Engineer: The target is glutaredoxin, with this sequence: MDFPPNQGLDQEEVTEQVEETIADNDVVLFMKGTELMPQCGYSRRALGLISEHREDFETVDVLESLDEYRVALNEHSGWETIPQTYVDGEFVGGSDILAELEERGELAETLNSA

The starting antibody Fv is: VH: QVQLQQSGGGSVKPGGSLKLSCSASGFTVATSIMSWVRQTPEKRLEWVASMGVFDMEDYPDTVKGRFTISRDTVKNIVYLQMSSLRSEDTAMYYCVREHSPRFYWGQGTTVTVSS VL: DVLLTQTPLSLPVSLGEQASISCRSSQSLLDPNIFNGLEWYLQKPGQSPKLLIYKVSERFSGVPDRFSGSGSGTDFTLKISRVEAEDLGIYYCFQMFFLPPTFGGGTKLEIK

Folding the sequences together gives this model.
């Protein structure tokens, strides 16, 4: 018996996890890397913007199944680009949209609209 | 209005230490991604430290082990502690807020390392 | 780390002429087909760097339309259609798509 297979999830598993995570959490950030160790500056920026206005939210590191997450997230948002933020089951945007909302003073309301 | 007011620079001999300060107003450093960027005499810009929302520190190899970023969330100040300074650390040091898509830069603080 | 290579290092121009600055990234900054994380900064004498262009081609608020950015993936260009005296200084390309953030080596725009 060889090494365990790639720790990434298959497409069906990712699709289910995305659906569950979006449905079960008020605010979700899909990002590259973890909240303690972001791997992309734009994932880090999104994390920082959300953290300024919420003490708690769900984060999902997509890197070990990146292609599968892109497909599953595209079904919800129409976008493959990471990061993606969801509030009350609805896609809000990537880091650039969060930054625009912050600049307009609308981000706190958006993140807490639930 | 976001403002970053820096202090703490100066001249020091090689092997010496300095602590730079960056006083922030208009936002809270505790919930921001804060960085230090230096500009060498040759006008190269080099990132030298960052601190994320959850206090994760990150440094390039050129300064790792010699520089430490920290913050005082009560006073709303970000620090750069520099030790074992070398002549190549001579630069203008900028405190930077990365929390928005647009960086906010402090006014810069000069550090000169020479015999 | 991502290396950003700017050319030229020094760009003498006459006022009113066009200037063009190239930036090449050691890794693609495109994710996936839409988002390009290349920015341009101008540092005027005695000032900190100021954002001109983000997302390759988006001008920051207050930046004149004589500035334009283009490119994708690894190759990017900043153009200034008619150089004015206020445009003089050092231009840097910048990326934060990969951590750590990195800057290009700089291009000094100066009068002939």
């Amino acid at each position: 018996m060889d090494f365990p297979p790639n720790q990434g999830l298959d497409q069906e598993e990712v699709t289910e996890q995305v659906e569950e995570t979006i449905a079960d959490n008020d605010v979700v950030l899909f990002m590259k890397g973890t909240e303690l160790m972001p791997q992309c500056g734009y994932s880090r920026r999104a994390l920082g913007l959300i953290s300024e206005h919420r003490e708690d939210f769900e984060t999902v590191d997509v890197l070990e199944s990146l292609d599968e997450y892109r497909v599953a997230l595209n079904e919800h948002s129409g976008w493959e680009t990471i990061p993606q933020t969801y509030v009350d089951g609805e896609f809000v945007g990537g880091s650039d949209i969060l930054a625009e909302l912050e600049e307009r003073g609308e981000l706190a309301e958006t993140l807490n609209s639930a | 209005q976001v403002q970053l007011q820096q202090s703490g620079g100066g001249s020091v001999k090689p092997g010496g230490s300095l602590k730079l300060s960056c006083s922030a107003s208009g936002f809270t450093v505790a919930t921001s991604i804060m960085s230090w960027v230096r500009q060498t005499p040759e006008k190269r810009l080099e990132w030298v430290a960052s601190m994320g929302v959850f206090d994760m520190e990150d440094y390039p190899d050129t300064v790792k082990g010699r520089f430490t970023i920290s913050r005082d969330t009560v006073k709303n100040i970000v620090y750069l502690q520099m030790s074992s300074l070398r002549s190549e650390d001579t630069a203008m040091y900028y405190c930077v807020r990365e929390h928005s898509p647009r960086f906010y830069w402090g006014q810069g603080t000069t550090v000169t390392v020479s015999s | 780390d991502v290396l950003l290579t700017q050319t030229p290092l020094s760009l003498p121009v006459s006022l009113g002429e066009q200037a063009s600055i190239s930036c090449r990234s050691s890794q693609s900054l495109l994710d996936p087909n839409i988002f390009n994380g290349l920015e341009w900064y101008l540092q005027k004498p005695g000032q900190s760097p100021k954002l001109l262009i983000y997302k390759v081609s988006e001008r920051f608020s207050g930046v004149p339309d004589r500035f334009s950015g283009s490119g994708s993936g690894t190759d990017f260009t900043l153009k200034i259609s008619r150089v004015e005296a206020e445009d003089l200084g050092i231009y840097y390309c910048f990326q934060m798509f990969f951590l750590p953030p990195t800057f290009g080596g700089g291009t000094k725009l100066e009068i002939k």

Analyst: All the structures and binding effects we discuss are computed, and none is measured.

Engineer: Numbering sequentially along each chain, take heavy-chain arginine 97 to leucine with light-chain phenylalanine 35 to leucine. Arg97 forms a salt bridge with target Glu52, and Phe35 rests against target Tyr42 and Thr81. Is the predicted binding tighter or looser?

Analyst: Far looser, with no reliable pose. Losing a charge pair or an aromatic contact could be responsible, but this variant cannot separate them. The starting design remains our template, the best so far.

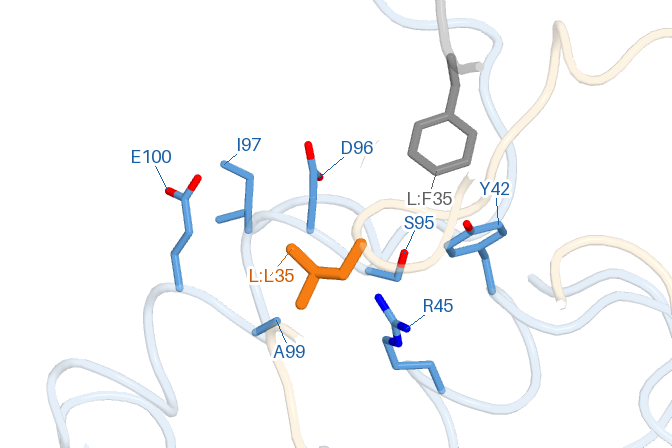
Light-chain phenylalanine 35 to leucine, overlaid on the earlier pose near target Tyr42 and Arg45, with the old side chain gray, the new one orange and target residues blue. In every panel, a dashed line is a polar contact in that particular model; the text counts only contacts that most of the models share.

Engineer: Light-chain Met96 lies against target Gly41, Tyr42 and Arg45, with a backbone hydrogen bond to Gly41. How does methionine 96 to glycine alter the modelled interaction?

Analyst: It is diminished, so the template stays. Glycine only grazes those residues. Light-chain Phe97 takes over the backbone bond, but light-chain Asp31 loses its salt bridges. The methionine's bulk probably helps seat the loop.

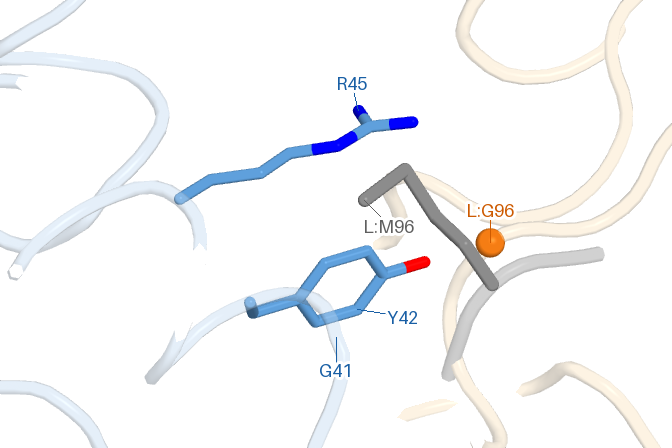
Light-chain methionine 96 to glycine, beside target Gly41, Tyr42 and Arg45.

Engineer: What is the predicted verdict on heavy-chain serine 50 to phenylalanine with light-chain aspartate 31 to serine? Ser50 brushes target Arg44, while Asp31 pairs with target Lys32 and Arg70.

Analyst: Strongly unfavourable, and no dependable pose emerges. The ring may crowd the interface, the missing charge may remove an anchor, or both. We keep the template.

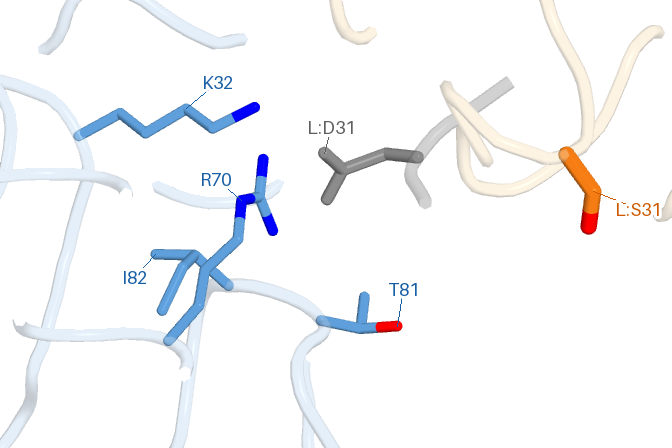
Light-chain aspartate 31 to serine, overlaid on the earlier pose near target Lys32 and Arg70.

Engineer: Any predicted penalty from heavy-chain threonine 31 to lysine with light-chain phenylalanine 97 to leucine? They touch target Glu52 and Tyr42, respectively.

Analyst: None; it's a bonus, and this becomes the template. Both new residues keep the same partners. Lysine may suit the acidic Glu52, though no salt bridge appears. The contacts don't really explain the gain, and neither replacement can take sole credit.

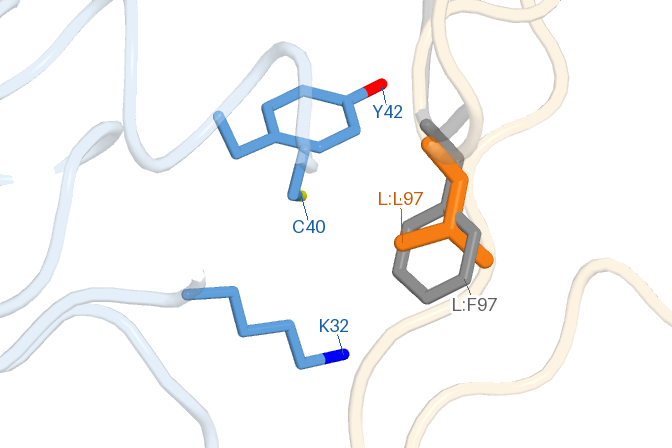
Light-chain phenylalanine 97 to leucine, with target Lys32, Cys40 and Tyr42.

Engineer: Heavy-chain Ser100 sits against target Arg45 and Ala99, and light-chain Ile34 against target Trp79. Do serine 100 to glycine and isoleucine 34 to serine together improve predicted binding?

Analyst: No, it is neither better nor worse, so the template stands. Gly100 hydrogen-bonds to Arg45 through its backbone, while Ser34 leaves Trp79 and just skims target Thr81. Either both side chains matter little or their effects cancel.

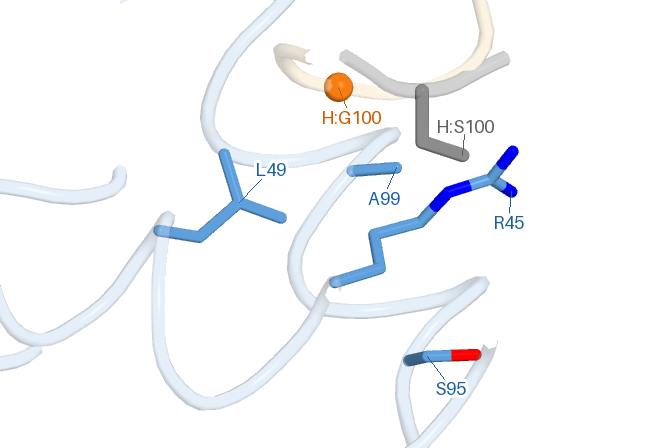
Heavy-chain serine 100 to glycine, near target Arg45 and Ala99.

Engineer: Now two heavy-chain replacements, isoleucine 33 to arginine and arginine 97 to phenylalanine. Ile33 contacts target Arg44, and Arg97 bridges to target Glu52. Tighter or looser in the model?

Analyst: Much looser, and the antibody docks differently. Arg33 lands on target Tyr42, and Phe97 has no lasting partner. Repulsion from Arg44 and the lost salt bridge are both plausible causes. The template is unchanged.

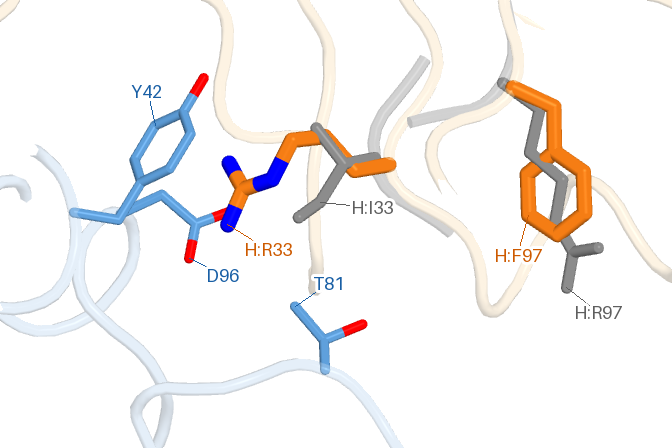
Heavy-chain isoleucine 33 to arginine and arginine 97 to phenylalanine, with the old binder overlaid on the new pose near target Tyr42, Thr81 and Asp96.

Engineer: In the light chain, Pro32 touches target Arg70, and Leu99 covers target Gln39, Cys40, Gly41 and Arg44. What do proline 32 to leucine and leucine 99 to histidine do to the computed interaction?

Analyst: They weaken it, and we drop both. Leu32 adds contact with target Glu80 and Thr81, but His99 retains only Gln39, now with a backbone hydrogen bond. Lost nonpolar packing may outweigh those gains, although removing proline could also loosen its loop.

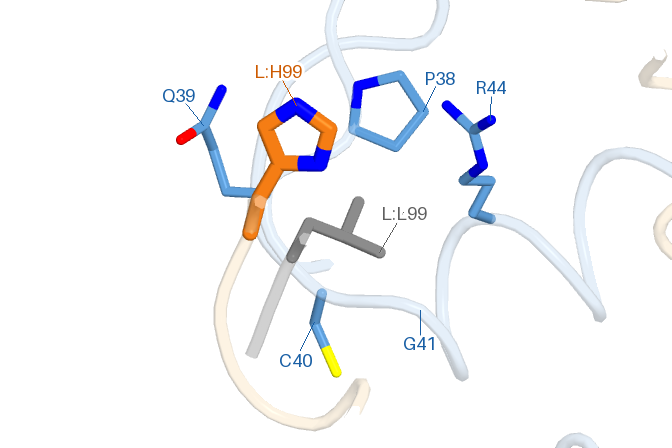
Light-chain leucine 99 to histidine, beside target Gln39, Cys40, Gly41 and Arg44.

Engineer: What is the verdict on heavy-chain serine 100 to aspartate, where the serine meets target Arg45 and Ala99?

Analyst: Unfavourable; predicted binding goes down, and the template stays. Aspartate keeps both contacts and even forms a salt bridge with Arg45. That may not repay the cost of shedding water from a carboxylate and placing it near the target's Asp96.

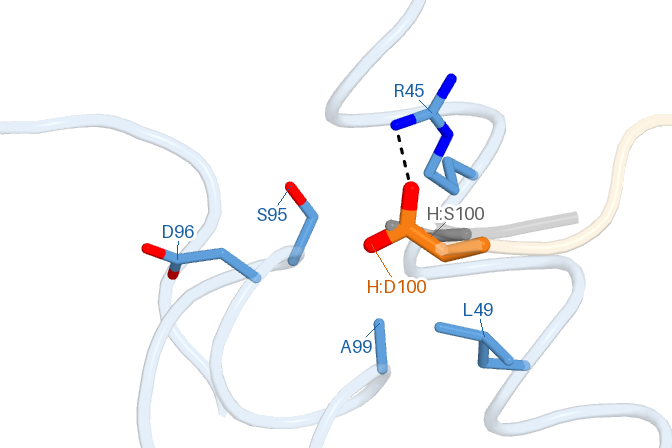
Heavy-chain serine 100 to aspartate, with target Arg45, Asp96 and Ala99.

Engineer: Is there a predicted penalty for light-chain aspartate 31 to asparagine? The aspartate bridges to target Lys32 and Arg70.

Analyst: Yes, a penalty, so aspartate stays. Asparagine holds no stable contact with the target. Since it is almost the same size but neutral, the negative charge is probably what this basic patch needs.

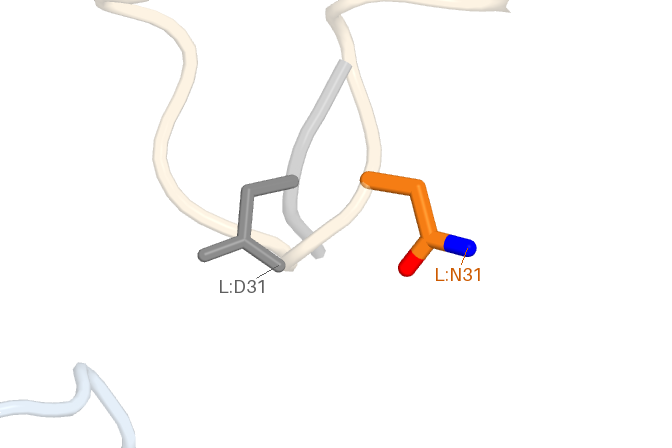
Light-chain aspartate 31 to asparagine, with the old binder overlaid on the new pose and no target residue close enough to draw.

Engineer: Heavy-chain Pro101 lightly touches target Ala99 and Glu103. Is proline 101 to arginine a predicted improvement?

Analyst: Yes, and it becomes the template. Arginine lies against Ala99 and forms salt bridges with target Glu100 and Glu103. Nearby, heavy-chain Glu98 and Ser100 gain polar bonds to target Arg45. A long, positive side chain seems to complement this acidic helix, and the loop may settle better too.

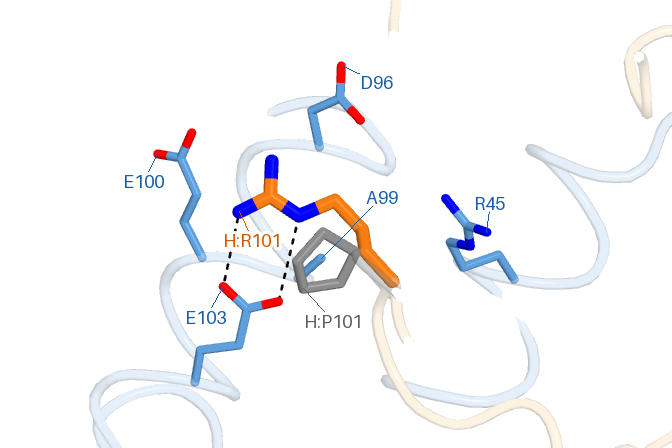
Heavy-chain proline 101 to arginine, with target Ala99, Glu100 and Glu103.

Engineer: Heavy-chain Phe54 nestles among target Glu35, Leu36 and Leu47. Is the phenylalanine 54 to tyrosine variant expected to bind more tightly or more loosely?

Analyst: Neither; predicted affinity is about that of the template, which we keep. The ring touches the same residues, and the added hydroxyl apparently finds nothing useful to do.

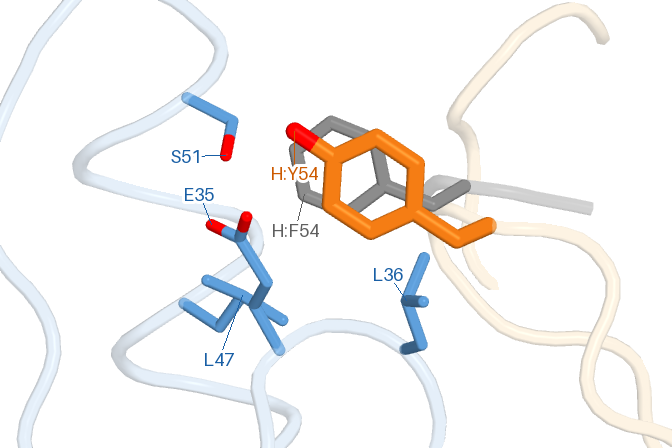
Heavy-chain phenylalanine 54 to tyrosine, among target Glu35, Leu36, Leu47 and Ser51.

Engineer: How do light-chain aspartate 31 to histidine and proline 32 to tyrosine affect the modelled interaction? Asp31 pairs with target Lys32 and Arg70, and Pro32 rests on target Arg70 and Glu80.

Analyst: It is greatly diminished, with no trustworthy pose, so the template holds. Losing the charge fits the asparagine result, and two bulky rings may add crowding, but their shares are unknown.

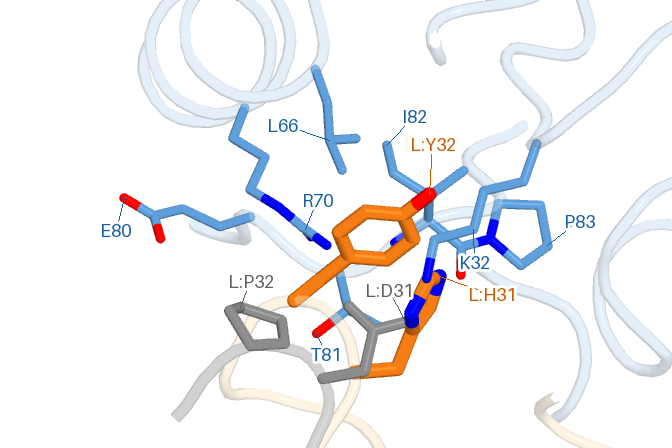
Light-chain aspartate 31 to histidine and proline 32 to tyrosine, overlaid on the earlier pose near target Lys32, Arg70 and Glu80.

Engineer: What about heavy-chain phenylalanine 54 to serine with light-chain phenylalanine 35 to proline? The first ring touches target Glu35, Leu36 and Leu47, the second target Tyr42 and Thr81.

Analyst: Neutral; predicted binding is flat, and neither is adopted. Ser54 hydrogen-bonds to the Leu36 backbone, while Pro35 makes no consistent contact. Neither ring looks essential here. That hints that heavy-chain Arg97 was the costlier loss in the first variant, without proving it.

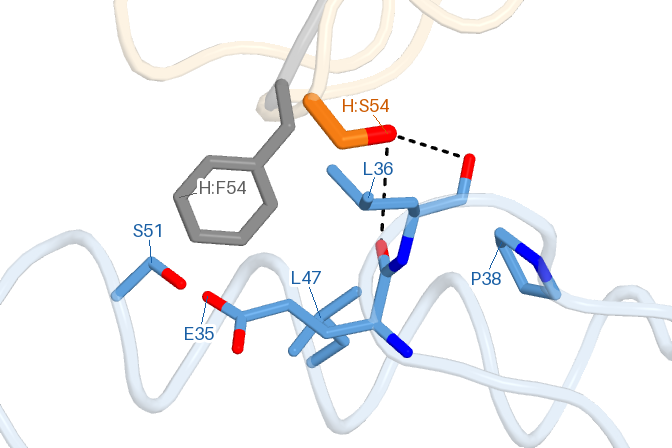
Heavy-chain phenylalanine 54 to serine, near target Glu35, Leu36 and Leu47.

Engineer: Heavy-chain Ser100 now hydrogen-bonds to target Arg45, Ala99 and Glu103. Any predicted penalty from serine 100 to glycine alone?

Analyst: None, and no bonus either, so serine stays. Glycine keeps only the backbone bond to Arg45. The hydroxyl's bonds seem to add little, perhaps because water satisfies those partners about as well.

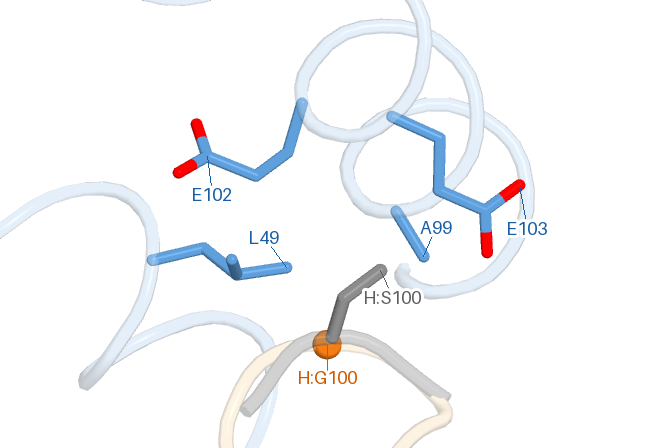
Heavy-chain serine 100 to glycine, near target Ala99, Glu102 and Glu103.

Engineer: Does heavy-chain methionine 56 to serine with light-chain leucine 30 to glutamine improve predicted binding? Met56 leans on target Leu36 and Met37, while Leu30 has no regular target contact.

Analyst: Yes, giving a new template. Ser56 touches target Pro38, and Gln30 stays clear of the target. Heavy-chain Asp58 gains a salt bridge to target Arg44 as heavy-chain Glu98 loses its own. The smaller serine may let its loop reposition, but an indirect effect of glutamine can't be excluded.

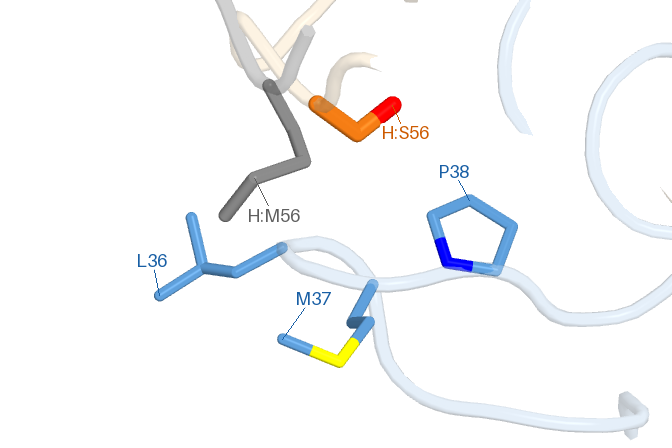
Heavy-chain methionine 56 to serine, beside target Leu36, Met37 and Pro38.

Engineer: Which design comes out best overall?

Analyst: That last template, predicted to bind far better than the start, with a confidently modelled interface. It carries heavy-chain Lys31, Ser56 and Arg101, and light-chain Gln30 and Leu97. Its sequence is: VH: QVQLQQSGGGSVKPGGSLKLSCSASGFTVAKSIMSWVRQTPEKRLEWVASMGVFDSEDYPDTVKGRFTISRDTVKNIVYLQMSSLRSEDTAMYYCVREHSRRFYWGQGTTVTVSS VL: DVLLTQTPLSLPVSLGEQASISCRSSQSLQDPNIFNGLEWYLQKPGQSPKLLIYKVSERFSGVPDRFSGSGSGTDFTLKISRVEAEDLGIYYCFQMLFLPPTFGGGTKLEIK

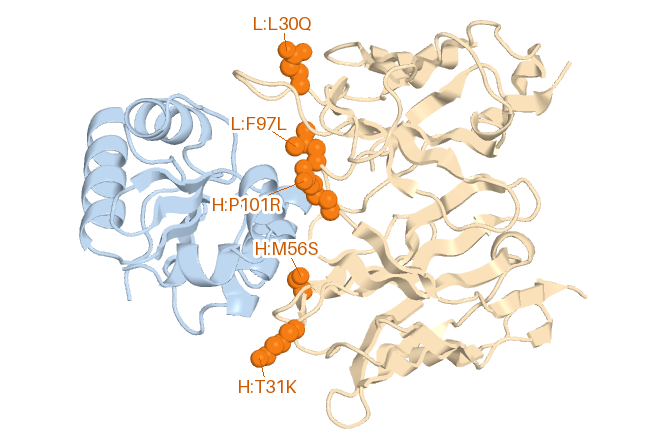
The final complex, with the target pale blue, the binder pale orange and side chains that differ from the start as orange spheres.

Engineer: So what does this target want from a binder?

Analyst: The predictions favor matched charges around a packed centre. Single replacements support an acid at light-chain 31, facing target Arg70, and arginine at heavy-chain 101, facing target Glu100 and Glu103. They also support methionine's bulk at light-chain 96, over target Gly41, Tyr42 and Arg45. Paired replacements suggest, less firmly, keeping light-chain Leu99 and heavy-chain Ile33 nonpolar beside target Arg44. Heavy-chain Arg97 also looks worth keeping, though it is never replaced alone and its salt bridge is absent from the final model.

Heavy-chain 54 appears tolerant, and heavy-chain 100 accepts serine or glycine. The predictions argue against neutralising light-chain Asp31, hollowing out light-chain 96, or putting aspartate at heavy-chain 100, where even a new salt bridge comes with weaker modelled binding.